User: My target is a transposase from Acinetobacter, possibly just one domain of it, and my binder is an antibody Fv.

Target: MSKRHILKEVNAKSMCGMEIVVEQIFENTLEKNLTSAEIEQNWLPLSKIVISDKVINLDQDNTFAHPRTGKVFKVLNS

Starting design: VH: QVKLVESGGGVVQPGRSLRLSCEASGFTVSDHNMHWVRQAPGKGLEWVAVIRWSGGRTYYADSVKGRFTISRDNSKNTVFMQMDSLRAEDTAVYYCHRFQRGIGGAFDYWGQGTLVTVSS VL: DIQMTQSPSTLSASVGDRVTITCRASQFIDIKLAWYQQKPGKAPKLLIYKASRLYSGVPSRFSGSGSETHFTLTISSLQPDDVATYYCQEAYFSSRTFGQGTKVEIK

Modelled complex:
């Protein structure tokens, strides 16, 4: 099974309304039941972000604690 | 090869409107956060606005909030900035930019920009 | 609102001198900082990204360091081609705030 990964820029928001930019890992899997157009559009977000070259897992609520400050952010969908 | 071409600048009176365009080639604008940055003559660089690749959410500098609107037309691979209620302090060269993966949000490509002059 | 403050505003040095420019962020920005060089009449060029990473094609006499709120750009041996204005920029927030710039001149 071949899997491809890329980073995409997403916003994350703290409880106090601070918005920062982080990179989220997206995954694409080549499957033979998809058309060429569907393959190119089949990038799905993983529950993983990258901060300072470190992979950080998102919680079930799409949240993380910043590794340097401990401040909690929620990744925004859109 | 990445190319961004800004246009639509000109000389206008305060209170009037202009619409800037940024045509992209070598990449798809809808895959990237796209930004506008300006530089007043003899002054420093100032970030102005961003439109996000996902969902088209926008953010603005306080100095332009409520007056400027960033948008895009994916079929034309073009980003726009509608500038209303222009003021003398909006006089600047305007550049558009994309986010490039792997360089931490820095702006690696700079076009020639388009000059907006607001004077009475 | 984040403010990016550069020091000094203007710097005059001789060819061959080691030059250091500082950039201070009013808030934590991790290592999400870029440095640009702008020569008169031209658009800026990217020098350094992620505080310390040298962009492709940039001479090795340029280096960057720092994290969190305090950052430096260093030119190990100033050359005439390095006469320019230098800007820092944060890339941590949705706003991409620039510093006010540092003009570097040859004595």

What is the site like?

Expert: It spans strands carrying target K8, E9, N11, M18 to E23 and F26, plus loops carrying S52, D53 and R68. All structures and outcomes here are computed predictions, so experiments might disagree. Numbering is sequential along each chain, and binder residues are marked VH or VL.

User: What is your verdict on VL F28→S: a help, a hindrance, or neither?

Expert: A large predicted hindrance. The phenylalanine rests against target H66, R68 and T69, and with serine no reliable pose emerges. Losing that packing may matter in this setting, though it doesn't establish that a ring is required.

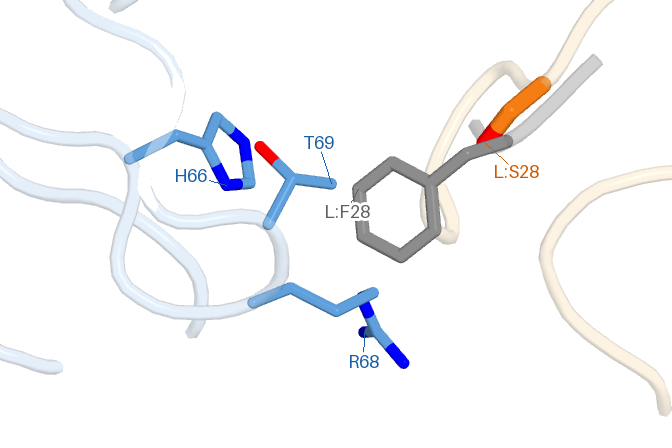
VL F28→S beside target H66, R68 and T69, with the old side chain gray, the new one orange and target residues blue. Only one of the repeated predictions is pictured each time, with dashes for its possible hydrogen bonds; some don't hold up in repeat predictions, and the text doesn't count them.

User: Suppose VL I31→S were present. Would this be a poorer binder?

Expert: No, it is predicted to be about as good. Isoleucine only grazes target S52 and serine only grazes R68, so little seems at stake. Ties leave the working design unchanged.

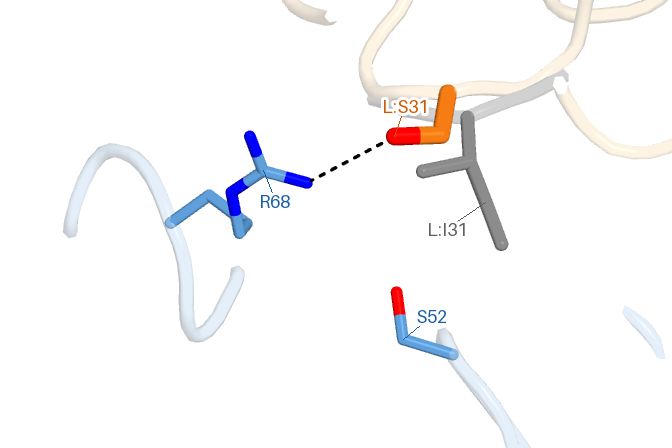
VL I31→S with target S52 and R68.

User: How does VH W53→K with VH Y59→T rank against the working design?

Expert: Far below it in predicted binding. The tryptophan packs against target K8 and F26 and hydrogen-bonds to the E9 backbone, while the tyrosine bonds to N11 and E19. The new design cannot be placed with confidence, and either change could be responsible.

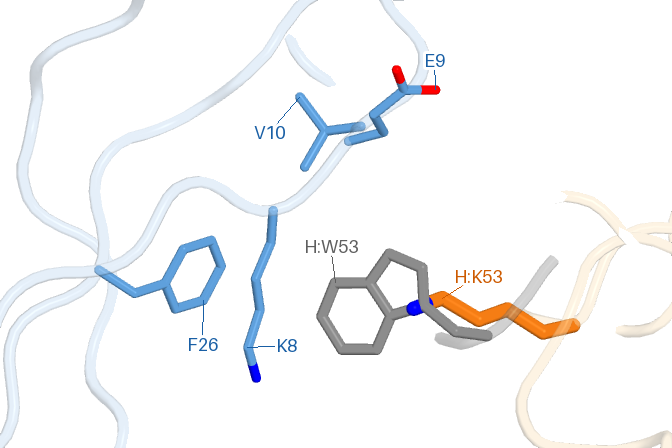
VH W53→K with target K8, E9, V10 and F26.

User: Does VH G55→Y help or hinder?

Expert: Neither, according to the prediction. Glycine brushes target S78, and the much larger tyrosine finds no lasting contact.

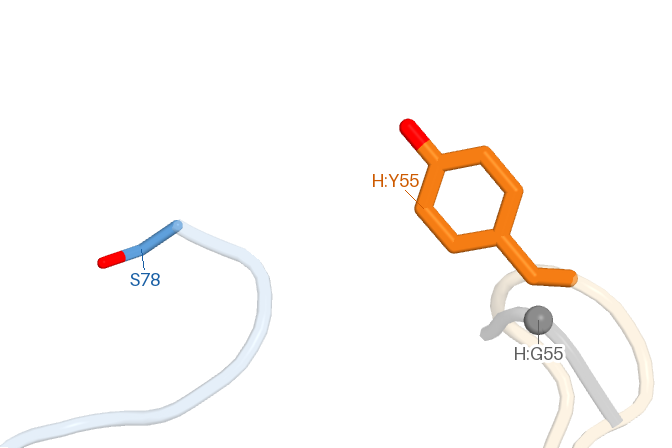
VH G55→Y with target S78.

User: Would VH W53→M make a poorer binder?

Expert: Yes, a far poorer one is predicted, with no dependable pose. Methionine is hydrophobic too, so the likely inference is that target K8 and F26 suit tryptophan's broad, flat ring better than a flexible chain.

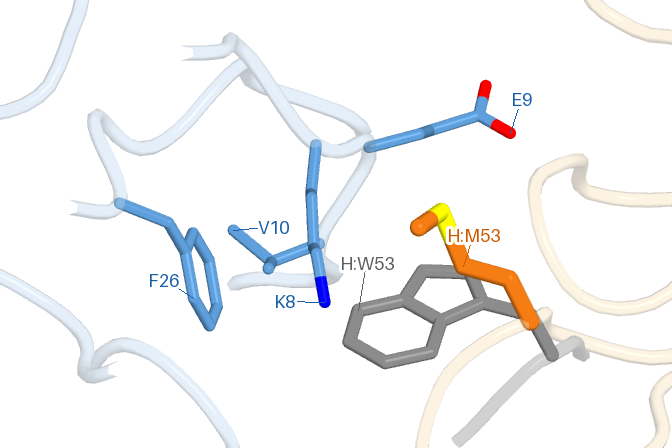
VH W53→M with target K8, E9, V10 and F26.

User: Where does VH R101→K with VL D30→S rank?

Expert: Far below the working design, as modelled. The arginine touches target I6 and bonds to the L7 backbone, though it sits near the positive K8. The aspartate bonds to target S52 and forms a salt bridge with R68. The new pose is uncertain, and the two effects cannot be separated.

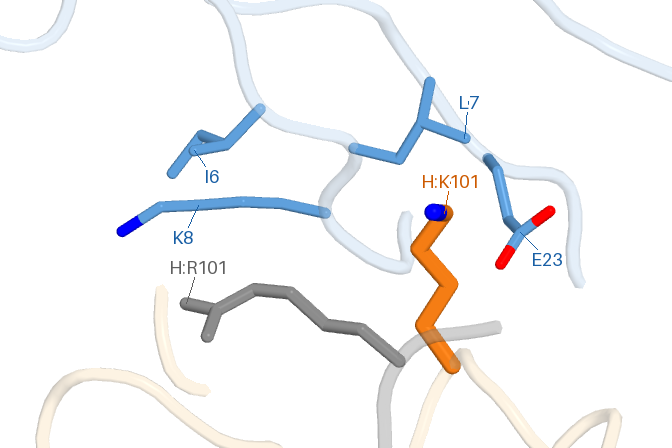
VH R101→K with target I6, L7, K8 and E23.

User: What is your verdict on VH R52→N?

Expert: A predicted help, and it enters the working design. This CDR-H2 arginine contacts target V10 and bonds to N11 and the E9 backbone, whereas asparagine just brushes S78. However, VH W53 now meets target S78, VH R57 packs against L76 and bonds to the N77 backbone, and VH R101 is no longer close to K8. The shorter side chain may let the loop settle against the target's C-terminal tail.

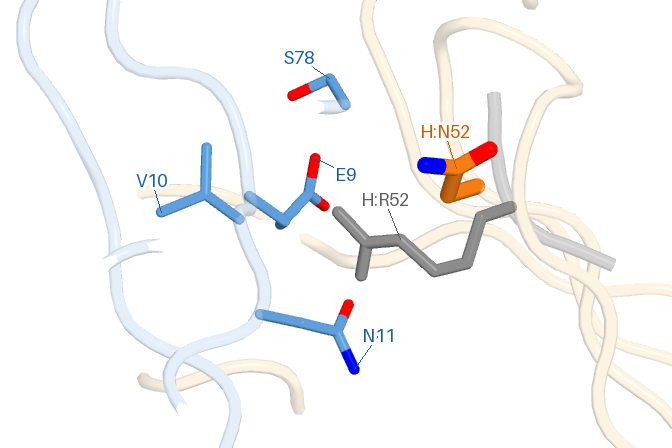
VH R52→N with target E9, V10, N11 and S78.

User: Suppose VH S54→Q were added. Would binding suffer?

Expert: No, it is expected to improve, and the change is kept. Glutamine still packs against target S78 but gives up serine's bond to its backbone. VH R57 now bonds there instead of at N77, while VH W53 leaves S78 and VH R101 again nears target K8. These mixed exchanges don't clearly explain the gain.

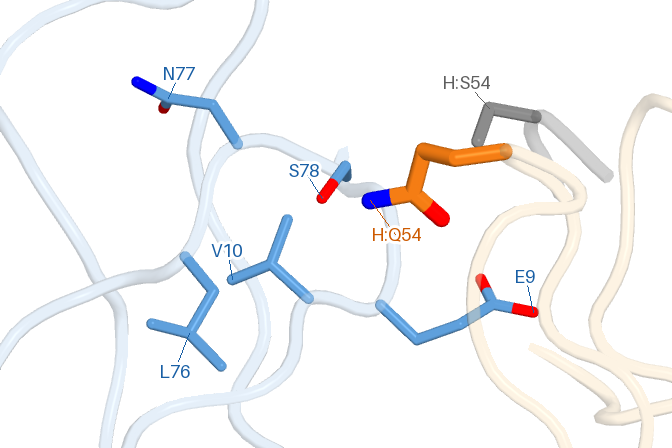
VH S54→Q with target E9, V10, L76, N77 and S78.

User: How does VH Q54→D rank?

Expert: Far below the working design in the prediction. Aspartate loses the contact with target S78, and VH R57 loses its bond there and its packing against N11. New contacts from VH N52 to target N11 and VL D30 to R68 don't compensate. A negative charge may be unwelcome near target E9 and the chain's end.

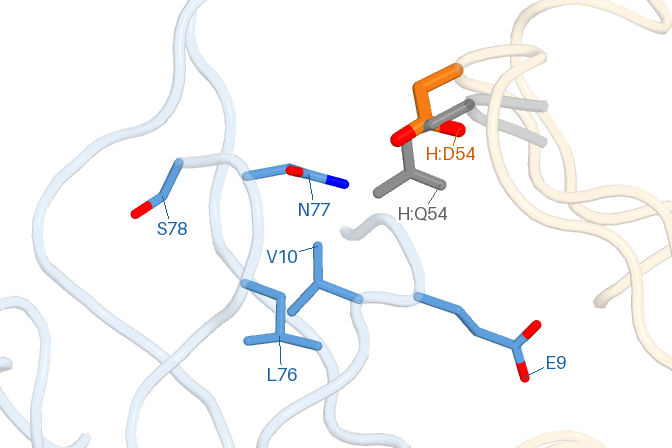
VH Q54→D with target E9, V10, L76, N77 and S78.

User: Is VL S95→P a help, a hindrance, or neither?

Expert: A large computed hindrance. Neither residue holds a target contact, and VL K32 even gains a bond to the target V21 backbone, so the contacts don't explain it. Proline might constrain CDR-L3, whose neighboring residues do engage the target.

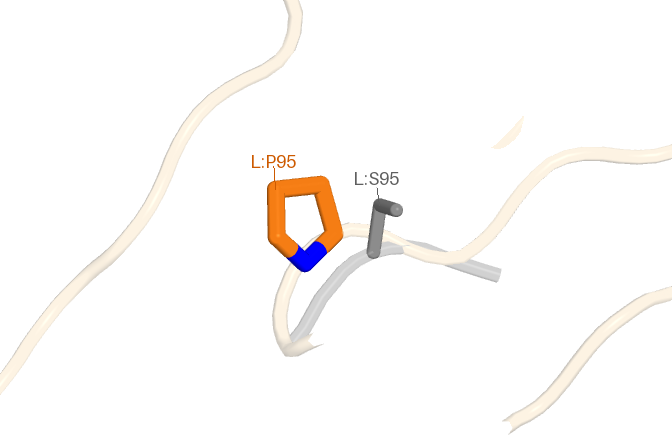
VL S95→P, with no target residue near enough to draw.

User: Would VH R101→G together with VH F107→E make a poorer binder?

Expert: No, a better one is predicted, and both join the working design. Arginine here bonds to the target L7 backbone and pairs with E9, but lies against the like-charged K8. Glycine only skims L7 and E23, and VH position 107 has no stable contact either way.

Elsewhere, VH I103 gains packing with target H5, VH Y59 with N11, and VH D31 gains a backbone hydrogen bond to K8. Some packing on target E9 goes, as does the bridge from VL K50 to D53. Less repulsion or a reshaped CDR-H3 could be responsible, but neither change can be credited alone.

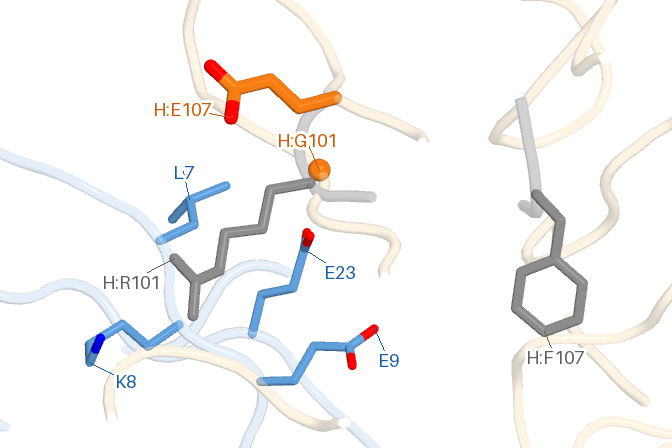
VH R101→G and VH F107→E with target L7, K8, E9 and E23.

User: Where would you place VH G102→L?

Expert: Level with the working design in predicted binding. Both residues scarcely reach target L7, so the extra bulk seems to go unused.

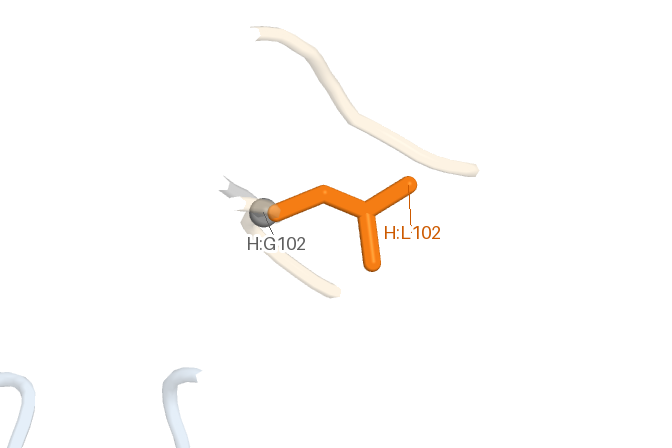
VH G102→L, with no target residue in drawing range.

User: And your verdict on VH G104→E?

Expert: Neither help nor hindrance, as computed. Neither residue has a steady partner on the target, which may be why the charge is tolerated.

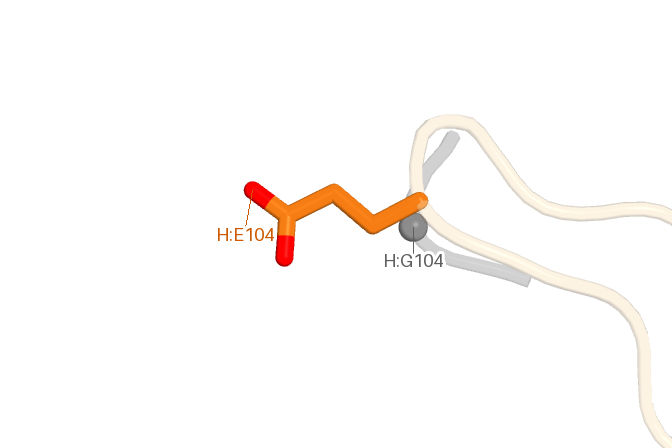
VH G104→E, with no target residue close enough to show.

User: Suppose VL K32→L and VL F93→Y were present. Would binding weaken?

Expert: No, it is expected to stay about the same. Leucine loses lysine's bond to the target V21 backbone, and tyrosine keeps the packing against I20 but not M18. Other contacts trade off, including a salt bridge gained from VH D31 to target K8 and one lost from VL K50 to E23.

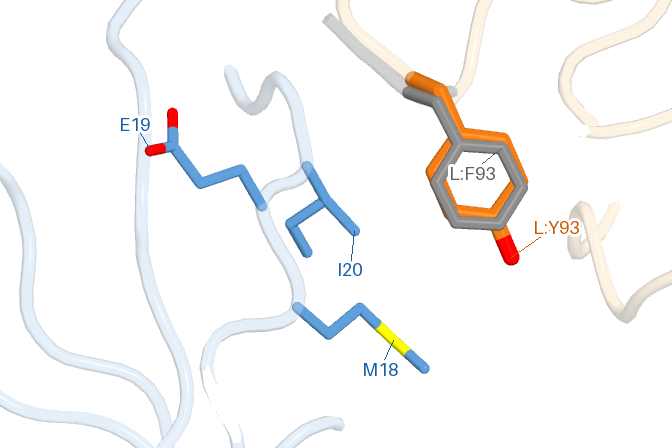
VL F93→Y with target M18, E19 and I20.

User: How does VH Y59→F rank?

Expert: Level with the working design, by prediction. The ring still lies against target E19 but loses its hydrogen bond there and its contact with N11. VH R57 now pairs with E19, perhaps compensating, although it also approaches the positive target K13.

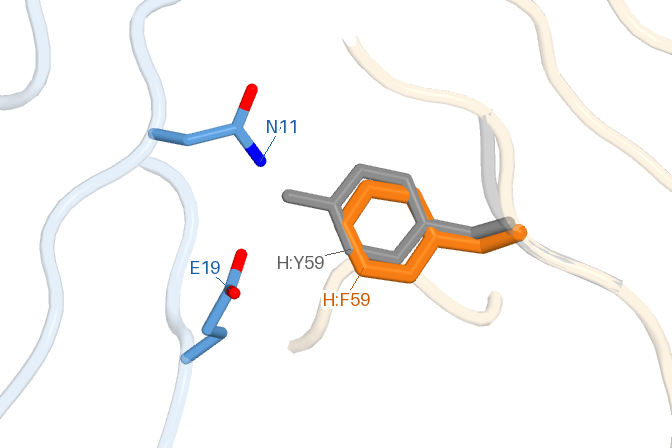
VH Y59→F with target N11 and E19.

User: Does VL K32→L alone help or hinder?

Expert: Neither, in the modelled result. The bond to target V21 disappears again, along with a few VH contacts, while VH D31 and VH R57 gain salt bridges to target K8 and E19. The lysine's bond appears dispensable.

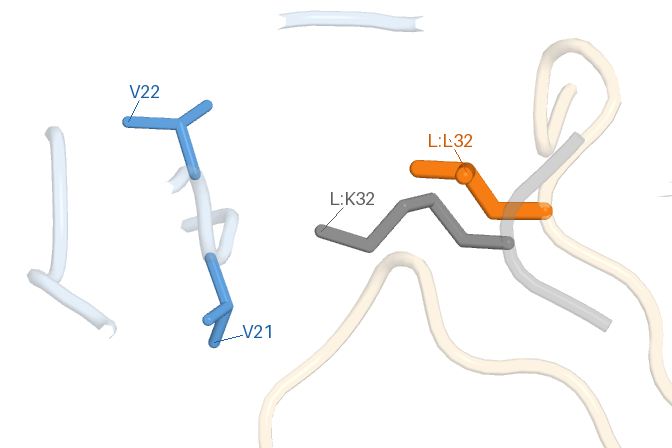
VL K32→L with target V21 and V22.

User: Would VL F28→A with VL R53→N give a poorer binder?

Expert: No, predicted binding is about as good. Alanine keeps only a light touch on target R68, and asparagine loses the salt bridge to D53. VL D30 switches its hydrogen bond from target S52 to H66. The ring is thus dispensable here, despite the earlier serine result. The intervening VH changes, the accompanying change or alanine itself could account for the difference.

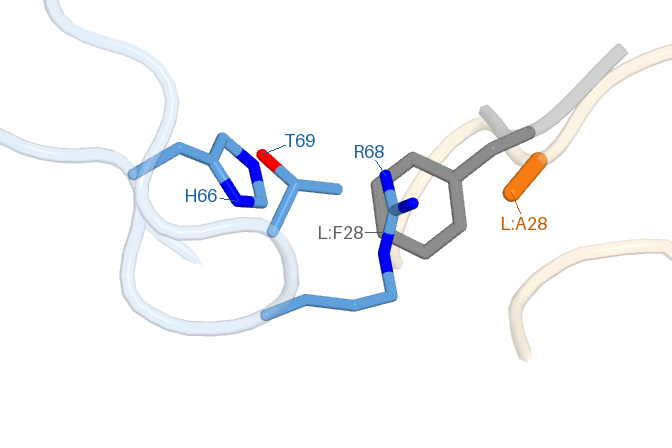
VL F28→A with target H66, R68 and T69.

User: How should VH Q100→Y with VL S94→F be ranked?

Expert: Level with the working design, as predicted. Tyrosine turns a glancing contact with target L7 into packing and a backbone bond. Phenylalanine trades serine's bond to target N11 for packing against N11, E19 and V21. Meanwhile VH D31 and VH N33 lose their bonds to target K8 and E9, possibly cancelling the gains.

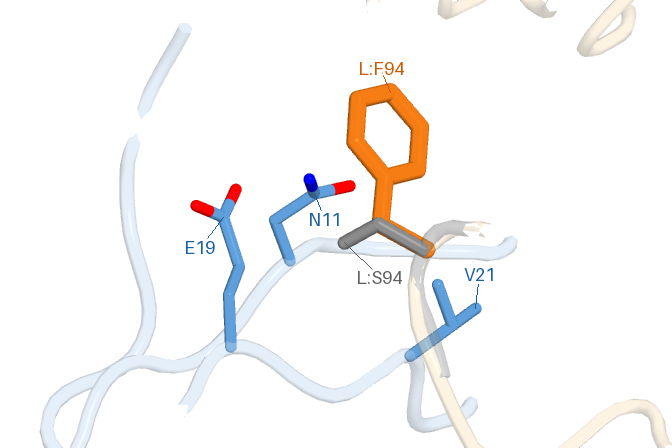
VL S94→F with target N11, E19 and V21.

User: Which design is best overall?

Expert: The one carrying VH R52→N, S54→Q, R101→G and F107→E. It is predicted to bind far better than the start, with a confidently modelled interface.

Final design: VH: QVKLVESGGGVVQPGRSLRLSCEASGFTVSDHNMHWVRQAPGKGLEWVAVINWQGGRTYYADSVKGRFTISRDNSKNTVFMQMDSLRAEDTAVYYCHRFQGGIGGAEDYWGQGTLVTVSS VL: DIQMTQSPSTLSASVGDRVTITCRASQFIDIKLAWYQQKPGKAPKLLIYKASRLYSGVPSRFSGSGSETHFTLTISSLQPDDVATYYCQEAYFSSRTFGQGTKVEIK

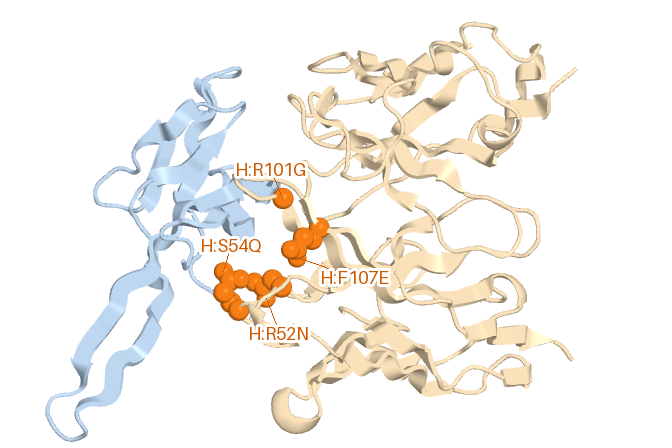
The whole final complex, with the target pale blue, the binder pale orange and side chains that differ from the start as orange spheres.

User: What does this target want from a binder?

Expert: The predictions favor tryptophan at VH 53 against target K8 and F26, flanked by neutral polar residues, asparagine at VH 52 and glutamine at VH 54, which join VH R57 at the target's tail. They also favor glycine at VH 101 and glutamate at VH 107, taken as a pair.

The best design keeps aromatic VL Y92 and VL F93 on target I20, and a ring at VH 59 on E19, where tyrosine or phenylalanine serves. It also matches charges, with VL R96 at target E9, and VL D30 and VL E68 at target R68, though none of these three is varied alone.

The predictions argue against methionine at VH 53, aspartate at VH 54, proline at VL 95 and, at least in the starting design, serine at VL 28 or the pairs VH W53→K with VH Y59→T and VH R101→K with VL D30→S. Extra bulk at the fringe, as at VH 55 or VH 102, brings no predicted gain.